# Fitting a minibinder to a HypC/HybG/HupF chaperone

How do you cover greasy side chains while satisfying the charges and exposed backbone right beside them? That is the problem at this site on a bacterial HypC/HybG/HupF family hydrogenase formation chaperone. However believable they look, all structures and binding effects here are computed, and none is measured.

Target: MCLSIPSKITKIDEKNNIATVDTMGVERQASLDLIDQEVNVGDYVLIHIGFAMNKIDEKDALSSLEVYKEIIEKMEEEDRRQAILEDDACPNRG

Starting binder: GRIERFQRRLRRARRRLRRLSGIDSIPRALLFMLIDELERTLRDVVEVRRHGPSSADGMMIAENEPLILQFIELNVESAERQIAELEEKLRALQ

The 94-residue binder engages the site with two helices. Helix 2 covers target Met24, Val26 and Ile72 and forms a salt bridge with target Arg28. Helix 3 runs from target His48, Ile49 and Phe51 to the strand backbone at target Glu27 and Gln29.

Every edit is on the binder. Each variant is built from, and compared with, the best design so far, called the parent sequence.

## 1. Arg2 to Glu, Asp57 to Ser

Arg2, in helix 1, has no lasting target contact, while Asp57, in helix 3, hydrogen-bonds to target His48 and rests against target Ile49. Predicted affinity falls. The variant cannot be placed reliably; a disturbed His48 contact is plausible, but the charge reversal could also matter.

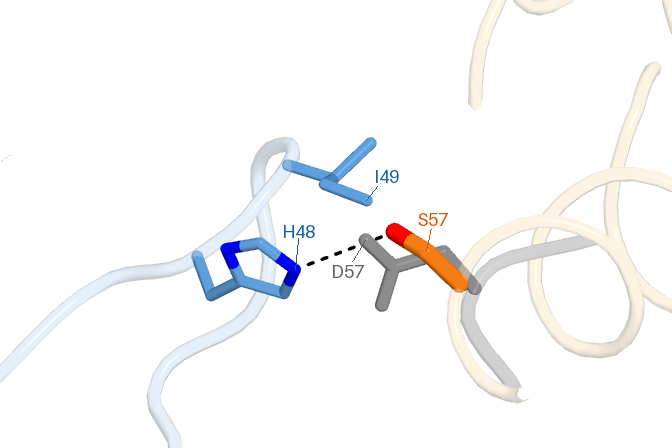
Asp57 to Ser beside target His48 and Ile49, with the old side chain gray, the new one orange and target residues blue. These views use one predicted model apiece and draw its polar contacts as dashes; the text goes by what most predictions agree on, which may be fewer bonds.

## 2. Ala29 to Thr, Leu34 to Lys

On helix 2, Ala29 touches target Ile72 and Leu34 lies against target Arg28. This variant comes out far behind in the prediction, with no dependable binding mode. Lysine may be repelled by the arginine, though the threonine's effect cannot be separated.

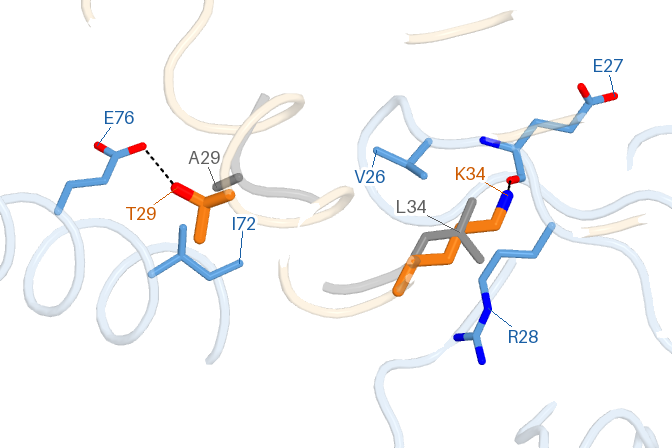
Leu34 to Lys and Ala29 to Thr, with target Arg28 and Ile72.

## 3. Ser25 to Arg, Pro27 to Lys

In helix 2, Ser25 grazes target Glu76, and Pro27 grazes target Met24 and Val26. The modelled interface improves, and both edits enter the parent sequence. Lys27 contacts target Gly25 and Val26 and hydrogen-bonds to the Gly25 backbone, while Arg25 still only brushes Glu76. The new bond may explain the gain, but neither edit is tested alone.

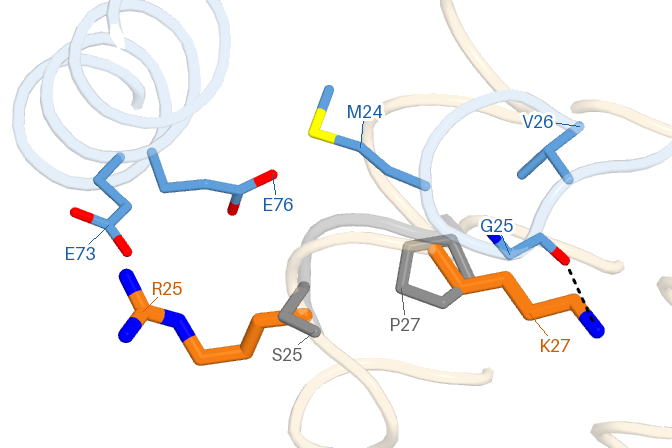
Pro27 to Lys and Ser25 to Arg, with target Gly25, Val26 and Glu76.

## 4. Asp36 to His, Asn75 to Thr

Asp36 in helix 2 scarcely reaches target Arg93; Asn75 in helix 3 hydrogen-bonds to the backbone of target Gln29. The pair comes out behind in the prediction. His36 meets target Glu86, but Thr75 loses the backbone bond, and binder Phe71 trades target Ile18, Ala30 and Ser31 for Gly50. Threonine may be too short to hold the strand.

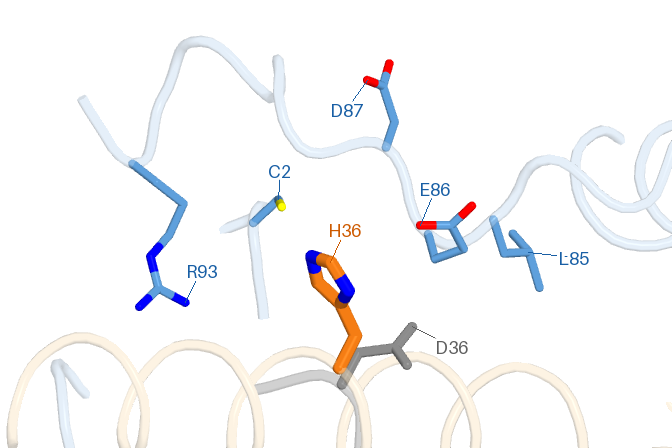
Asp36 to His, with target Glu86 and Arg93.

## 5. Glu37 to Arg, Ile61 to Lys

Glu37 supplies helix 2's salt bridge to target Arg28, and Ile61 in helix 3 skims target Ile49. Predicted affinity falls sharply, and no reliable arrangement emerges. Arginine facing arginine and a charge beside a hydrophobic patch are both reasonable suspects.

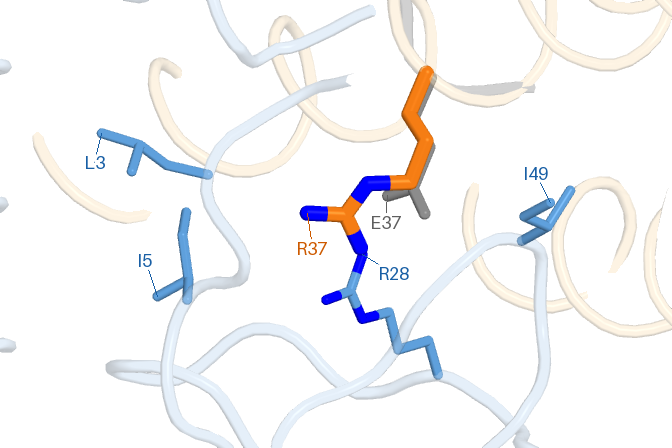
Glu37 to Arg, overlaid on the parent's pose, near target Arg28 and Ile49.

## 6. Arg25 to His, Ala29 to Leu

Both residues lightly touch target Glu76, and Ala29 also brushes target Ile72. The modelled interface deteriorates. His25 hydrogen-bonds to Glu76 and Leu29 settles on Ile72, but binder Met33 loses its Ile72 contact. Leucine may simply displace a useful neighbor.

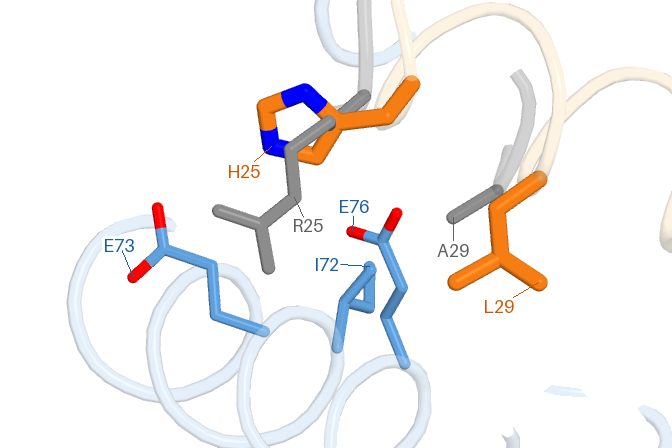
Ala29 to Leu and Arg25 to His, with target Ile72 and Glu76.

## 7. Asp57 to Ser, Leu74 to Glu

Asp57 bonds to target His48; farther along helix 3, Leu74 leans on target Gln29. The prediction puts this variant far behind. It yields no trustworthy pose, so weakening at two points along the helix is only a possible explanation.

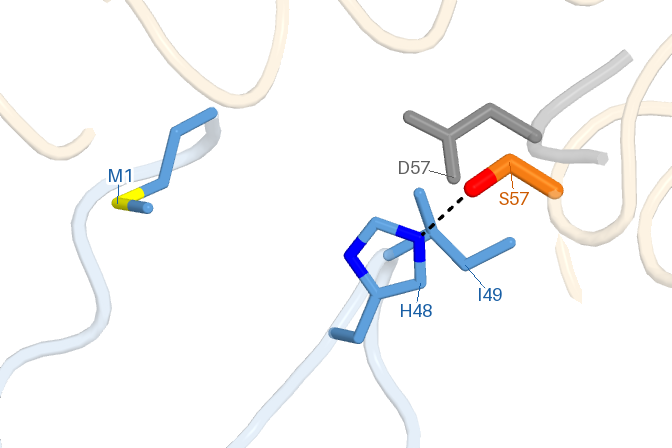
Asp57 to Ser, with target Met1, His48 and Ile49.

## 8. Gln82 to Tyr

Gln82, late in helix 3, lies against target Glu27 and hydrogen-bonds to its backbone. With this single edit, predicted affinity falls steeply. No convincing complex results, possibly because a bulky ring cannot reproduce the slim amide's approach to the strand.

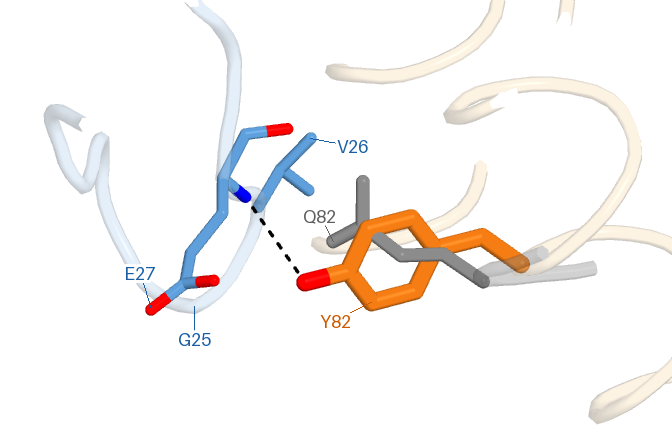
Gln82 to Tyr, with target Gly25, Val26 and Glu27.

## 9. Met60 to Phe

Met60 in helix 3 nestles among target Ile49, Phe51 and Met53. The variant comes out behind in the prediction. Phe60 reaches target Leu34 instead of Met53, while binder Asp57 and Leu67 lose packing against target His48 and Asp33, respectively. The rigid ring probably fits less comfortably than an aliphatic chain.

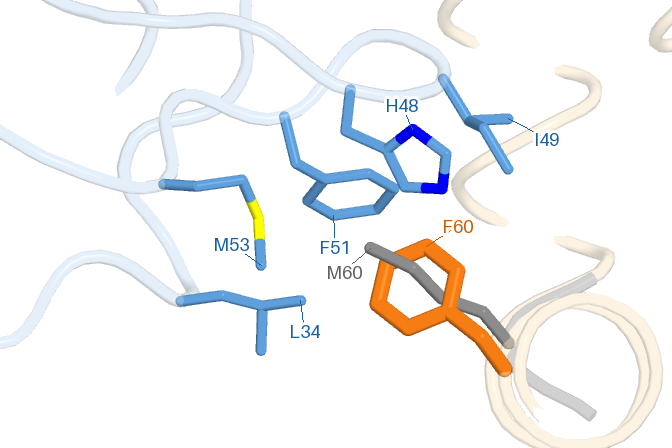
Met60 to Phe, with target Leu34, Ile49, Phe51 and Met53.

## 10. Asp57 to Asn

Asp57 both bonds to and presses against target His48. Predicted affinity falls. Asn57 keeps the hydrogen bond but not the packing. Lost charge or a looser fit may matter in this parent sequence, though the contacts do not settle it.

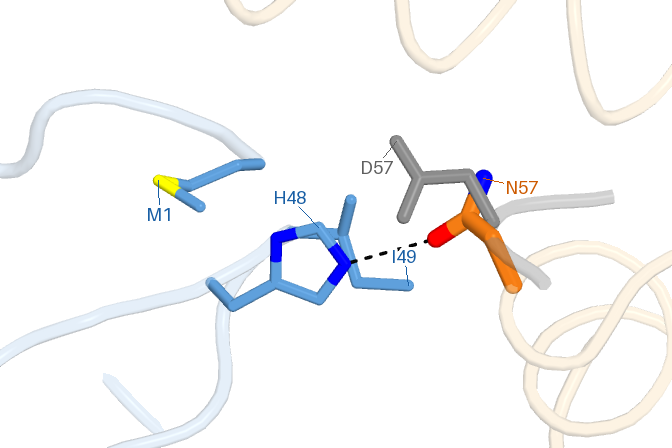
Asp57 to Asn, with target Met1, His48 and Ile49.

## 11. Asp57 to Thr

The same partner of target His48 now becomes a small, branched alcohol. Predicted affinity holds about level, and the parent sequence keeps aspartate. Thr57 bonds to His48 and touches target Ile49, suggesting that a negative charge is dispensable here.

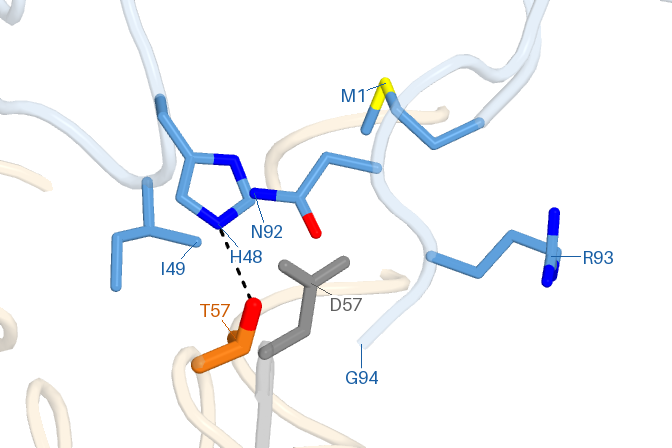
Asp57 to Thr, with target His48 and Ile49.

## 12. Leu67 to Lys

Leu67 in helix 3 contacts target Asp33 and Phe51. Predicted affinity rises, and the edit is carried forward. Lys67 forms a salt bridge with Asp33 while staying against Phe51. Its hydrocarbon stem and charged tip likely suit this boundary between aromatic and acidic surface.

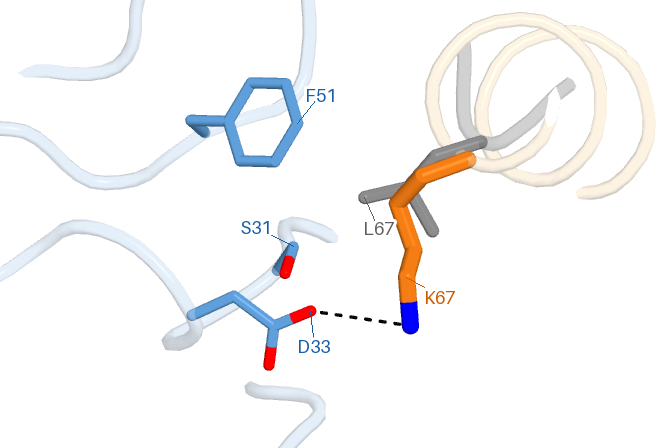
Leu67 to Lys, with target Ser31, Asp33 and Phe51.

## 13. Ile68 to Val, Phe71 to Met

Midway along helix 3, Ile68 touches target Phe51, and Phe71 covers target Ile18, Gln29, Ala30 and Ser31. The modelled interface improves greatly, so both edits join the parent sequence. Those contacts persist, while Val68 adds target Ile49 and Met71 adds target Gly50. Slimmer side chains may let the helix seat more closely, though the credit belongs to the pair.

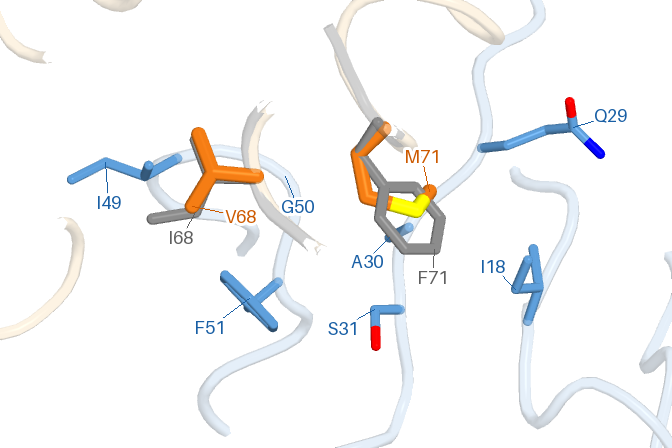
Phe71 to Met and Ile68 to Val, with target Ile18, Gln29, Ile49, Gly50 and Phe51.

## 14. Met33 to Gln, Glu37 to Gln

In helix 2, Met33 rests on target Ile72 and Glu37 pairs with target Arg28. The prediction is about even, and neither edit is kept. Gln33 only grazes target Ile5 and Arg28, but Gln37 hydrogen-bonds to Arg28, which may stand in for the salt bridge.

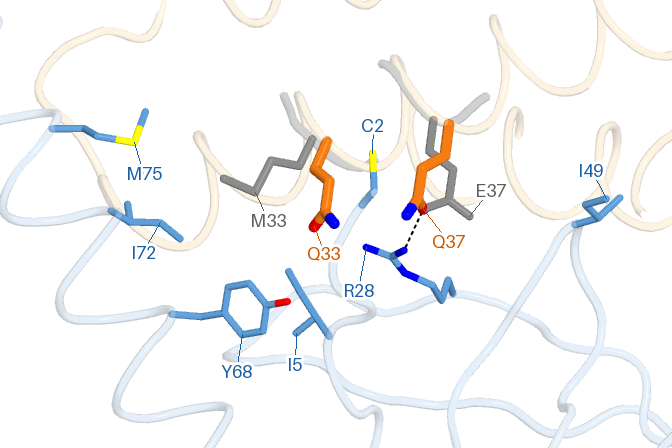
Met33 to Gln and Glu37 to Gln, with target Ile5, Arg28 and Ile72.

## 15. Met60 to Leu

Met60 now contacts target Leu34, His48, Phe51 and Met53. Predicted affinity hardly moves, so methionine stays. Leu60 meets target Leu34, Ile49 and Phe51, apparently filling the patch about as well.

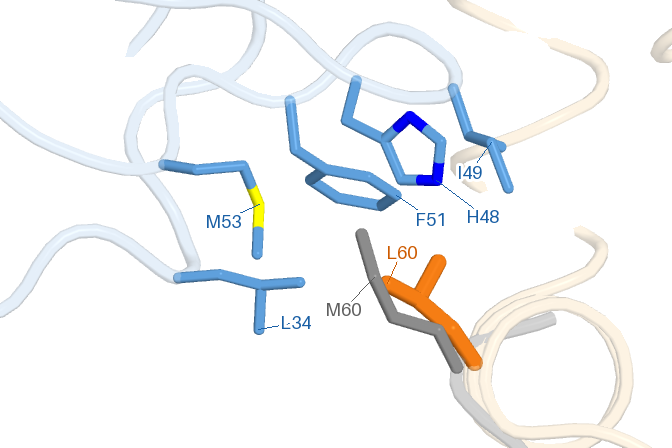
Met60 to Leu, with target Leu34, Ile49, Phe51 and Met53.

## 16. Asp57 to Asn

In the current parent sequence, Asp57 bonds to target His48 and lies against both it and target Ile49. The variant comes out level in the prediction and is set aside. Asn57 again retains only the hydrogen bond. The contacts do not explain why this is tolerated now but costly in variant 10.

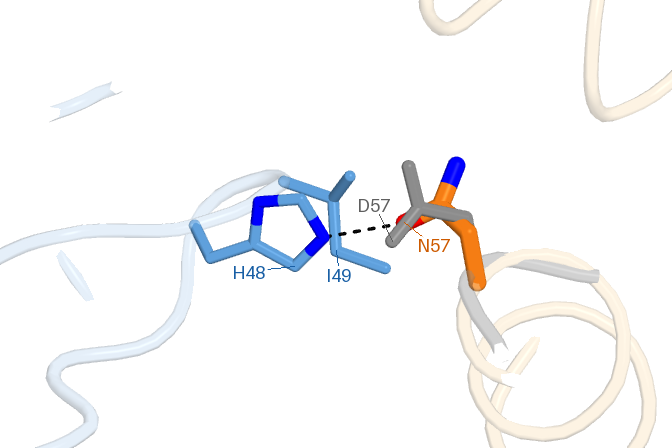
Asp57 to Asn, with target His48 and Ile49.

## 17. Ala84 to Arg

Ala84 in helix 3 makes no persistent target contact. The modelled interface is essentially unchanged, and alanine remains. Arg84 finds no steady partner either, which probably explains the indifference.

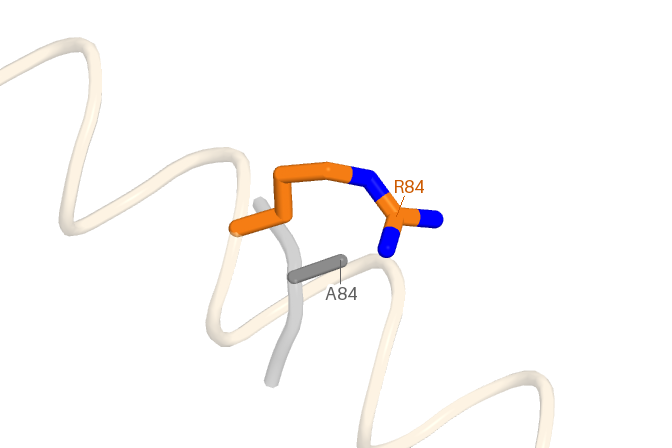
Ala84 to Arg, with no target residue near enough to draw.

## 18. Asp57 to Phe, Met71 to His

Asp57 bonds to target His48, while Met71 spans target Ile18, Gln29, Ala30, Ser31 and Gly50. The modelled interface deteriorates badly. Phe57 touches target Ile49 but loses the hydrogen bond, and His71 merely skims Gly50. Binder Ile61 and Asn64 also lose target Ile49 and Phe51, respectively. Either edit, or both, could be unseating helix 3.

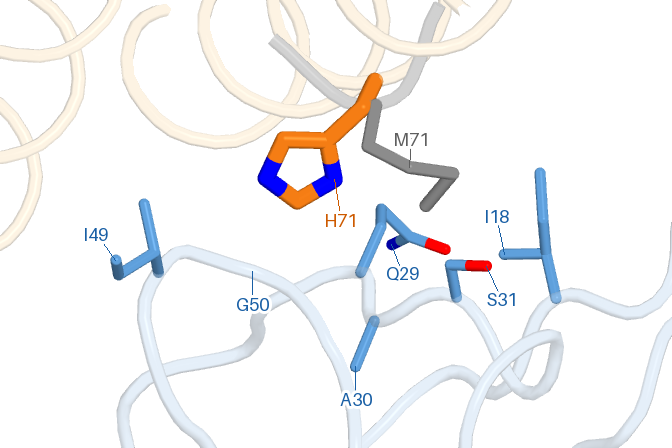
Met71 to His, with target Ile18, Gln29, Ala30, Ser31 and Gly50.

## 19. Arg28 to Lys

The binder's own Arg28, in helix 2, just reaches target Glu76. Predicted affinity stays about the same, and the parent sequence stands. Lys28 has no stable target contact, suggesting a peripheral position.

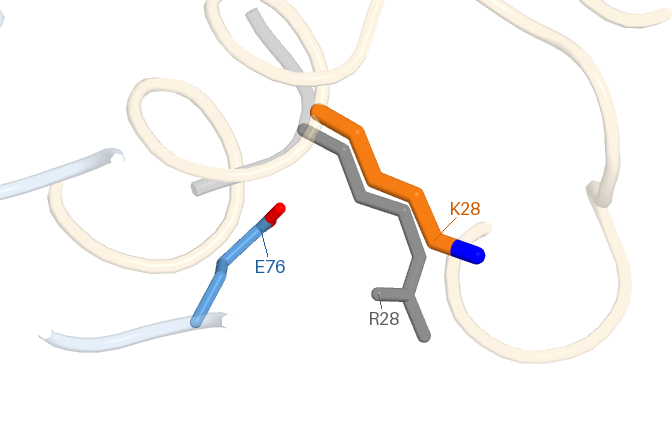
Binder Arg28 to Lys, with target Glu76.

## What this target wants from a binder

The best design is variant 13, far ahead of the start in the prediction. It carries Ser25 to Arg, Pro27 to Lys, Leu67 to Lys, Ile68 to Val and Phe71 to Met.

Final binder: GRIERFQRRLRRARRRLRRLSGIDRIKRALLFMLIDELERTLRDVVEVRRHGPSSADGMMIAENEPKVLQMIELNVESAERQIAELEEKLRALQ

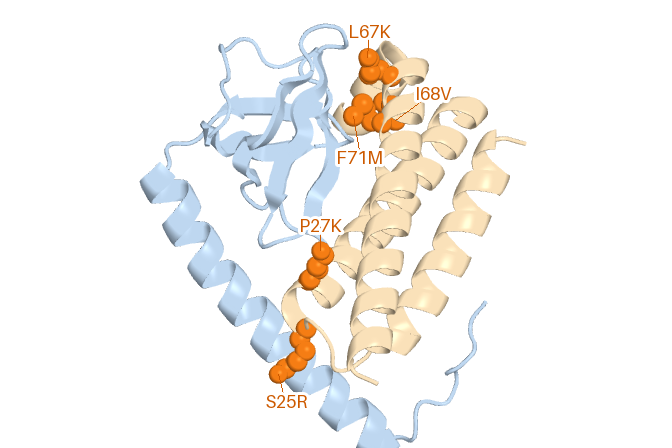
The final complex, with the target pale blue, the binder pale orange and side chains that differ from the start as orange spheres.

On binder helix 3, the predictions favor modest, nonaromatic hydrophobes: Met or Leu at 60, and Val68 together with Met71, around target Ile49, Gly50 and Phe51. They favor Lys67 beside target Asp33 and a small hydrogen-bonding residue at 57 for target His48, where Asp and Thr are comparable and Asn depends on context. Binder Asn75, Ser78 and Gln82 bond to the target strand's backbone, while binder Arg81 pairs with target Glu27.

On binder helix 2, the favored design has Lys27, introduced with Arg25, reaching the backbone of target Gly25. Binder Ile26, Leu30 and Leu31 provide hydrophobic cover, though none is varied. Binder Leu34 and Glu37 meet target Arg28, with Gln apparently acceptable at 37.

The predictions argue against aromatic rings at binder positions 60 and 82. On the less certain evidence of paired edits, they also disfavor positive charges facing target Arg28, His at 71, Ser or Phe at 57, and shortening Asn75.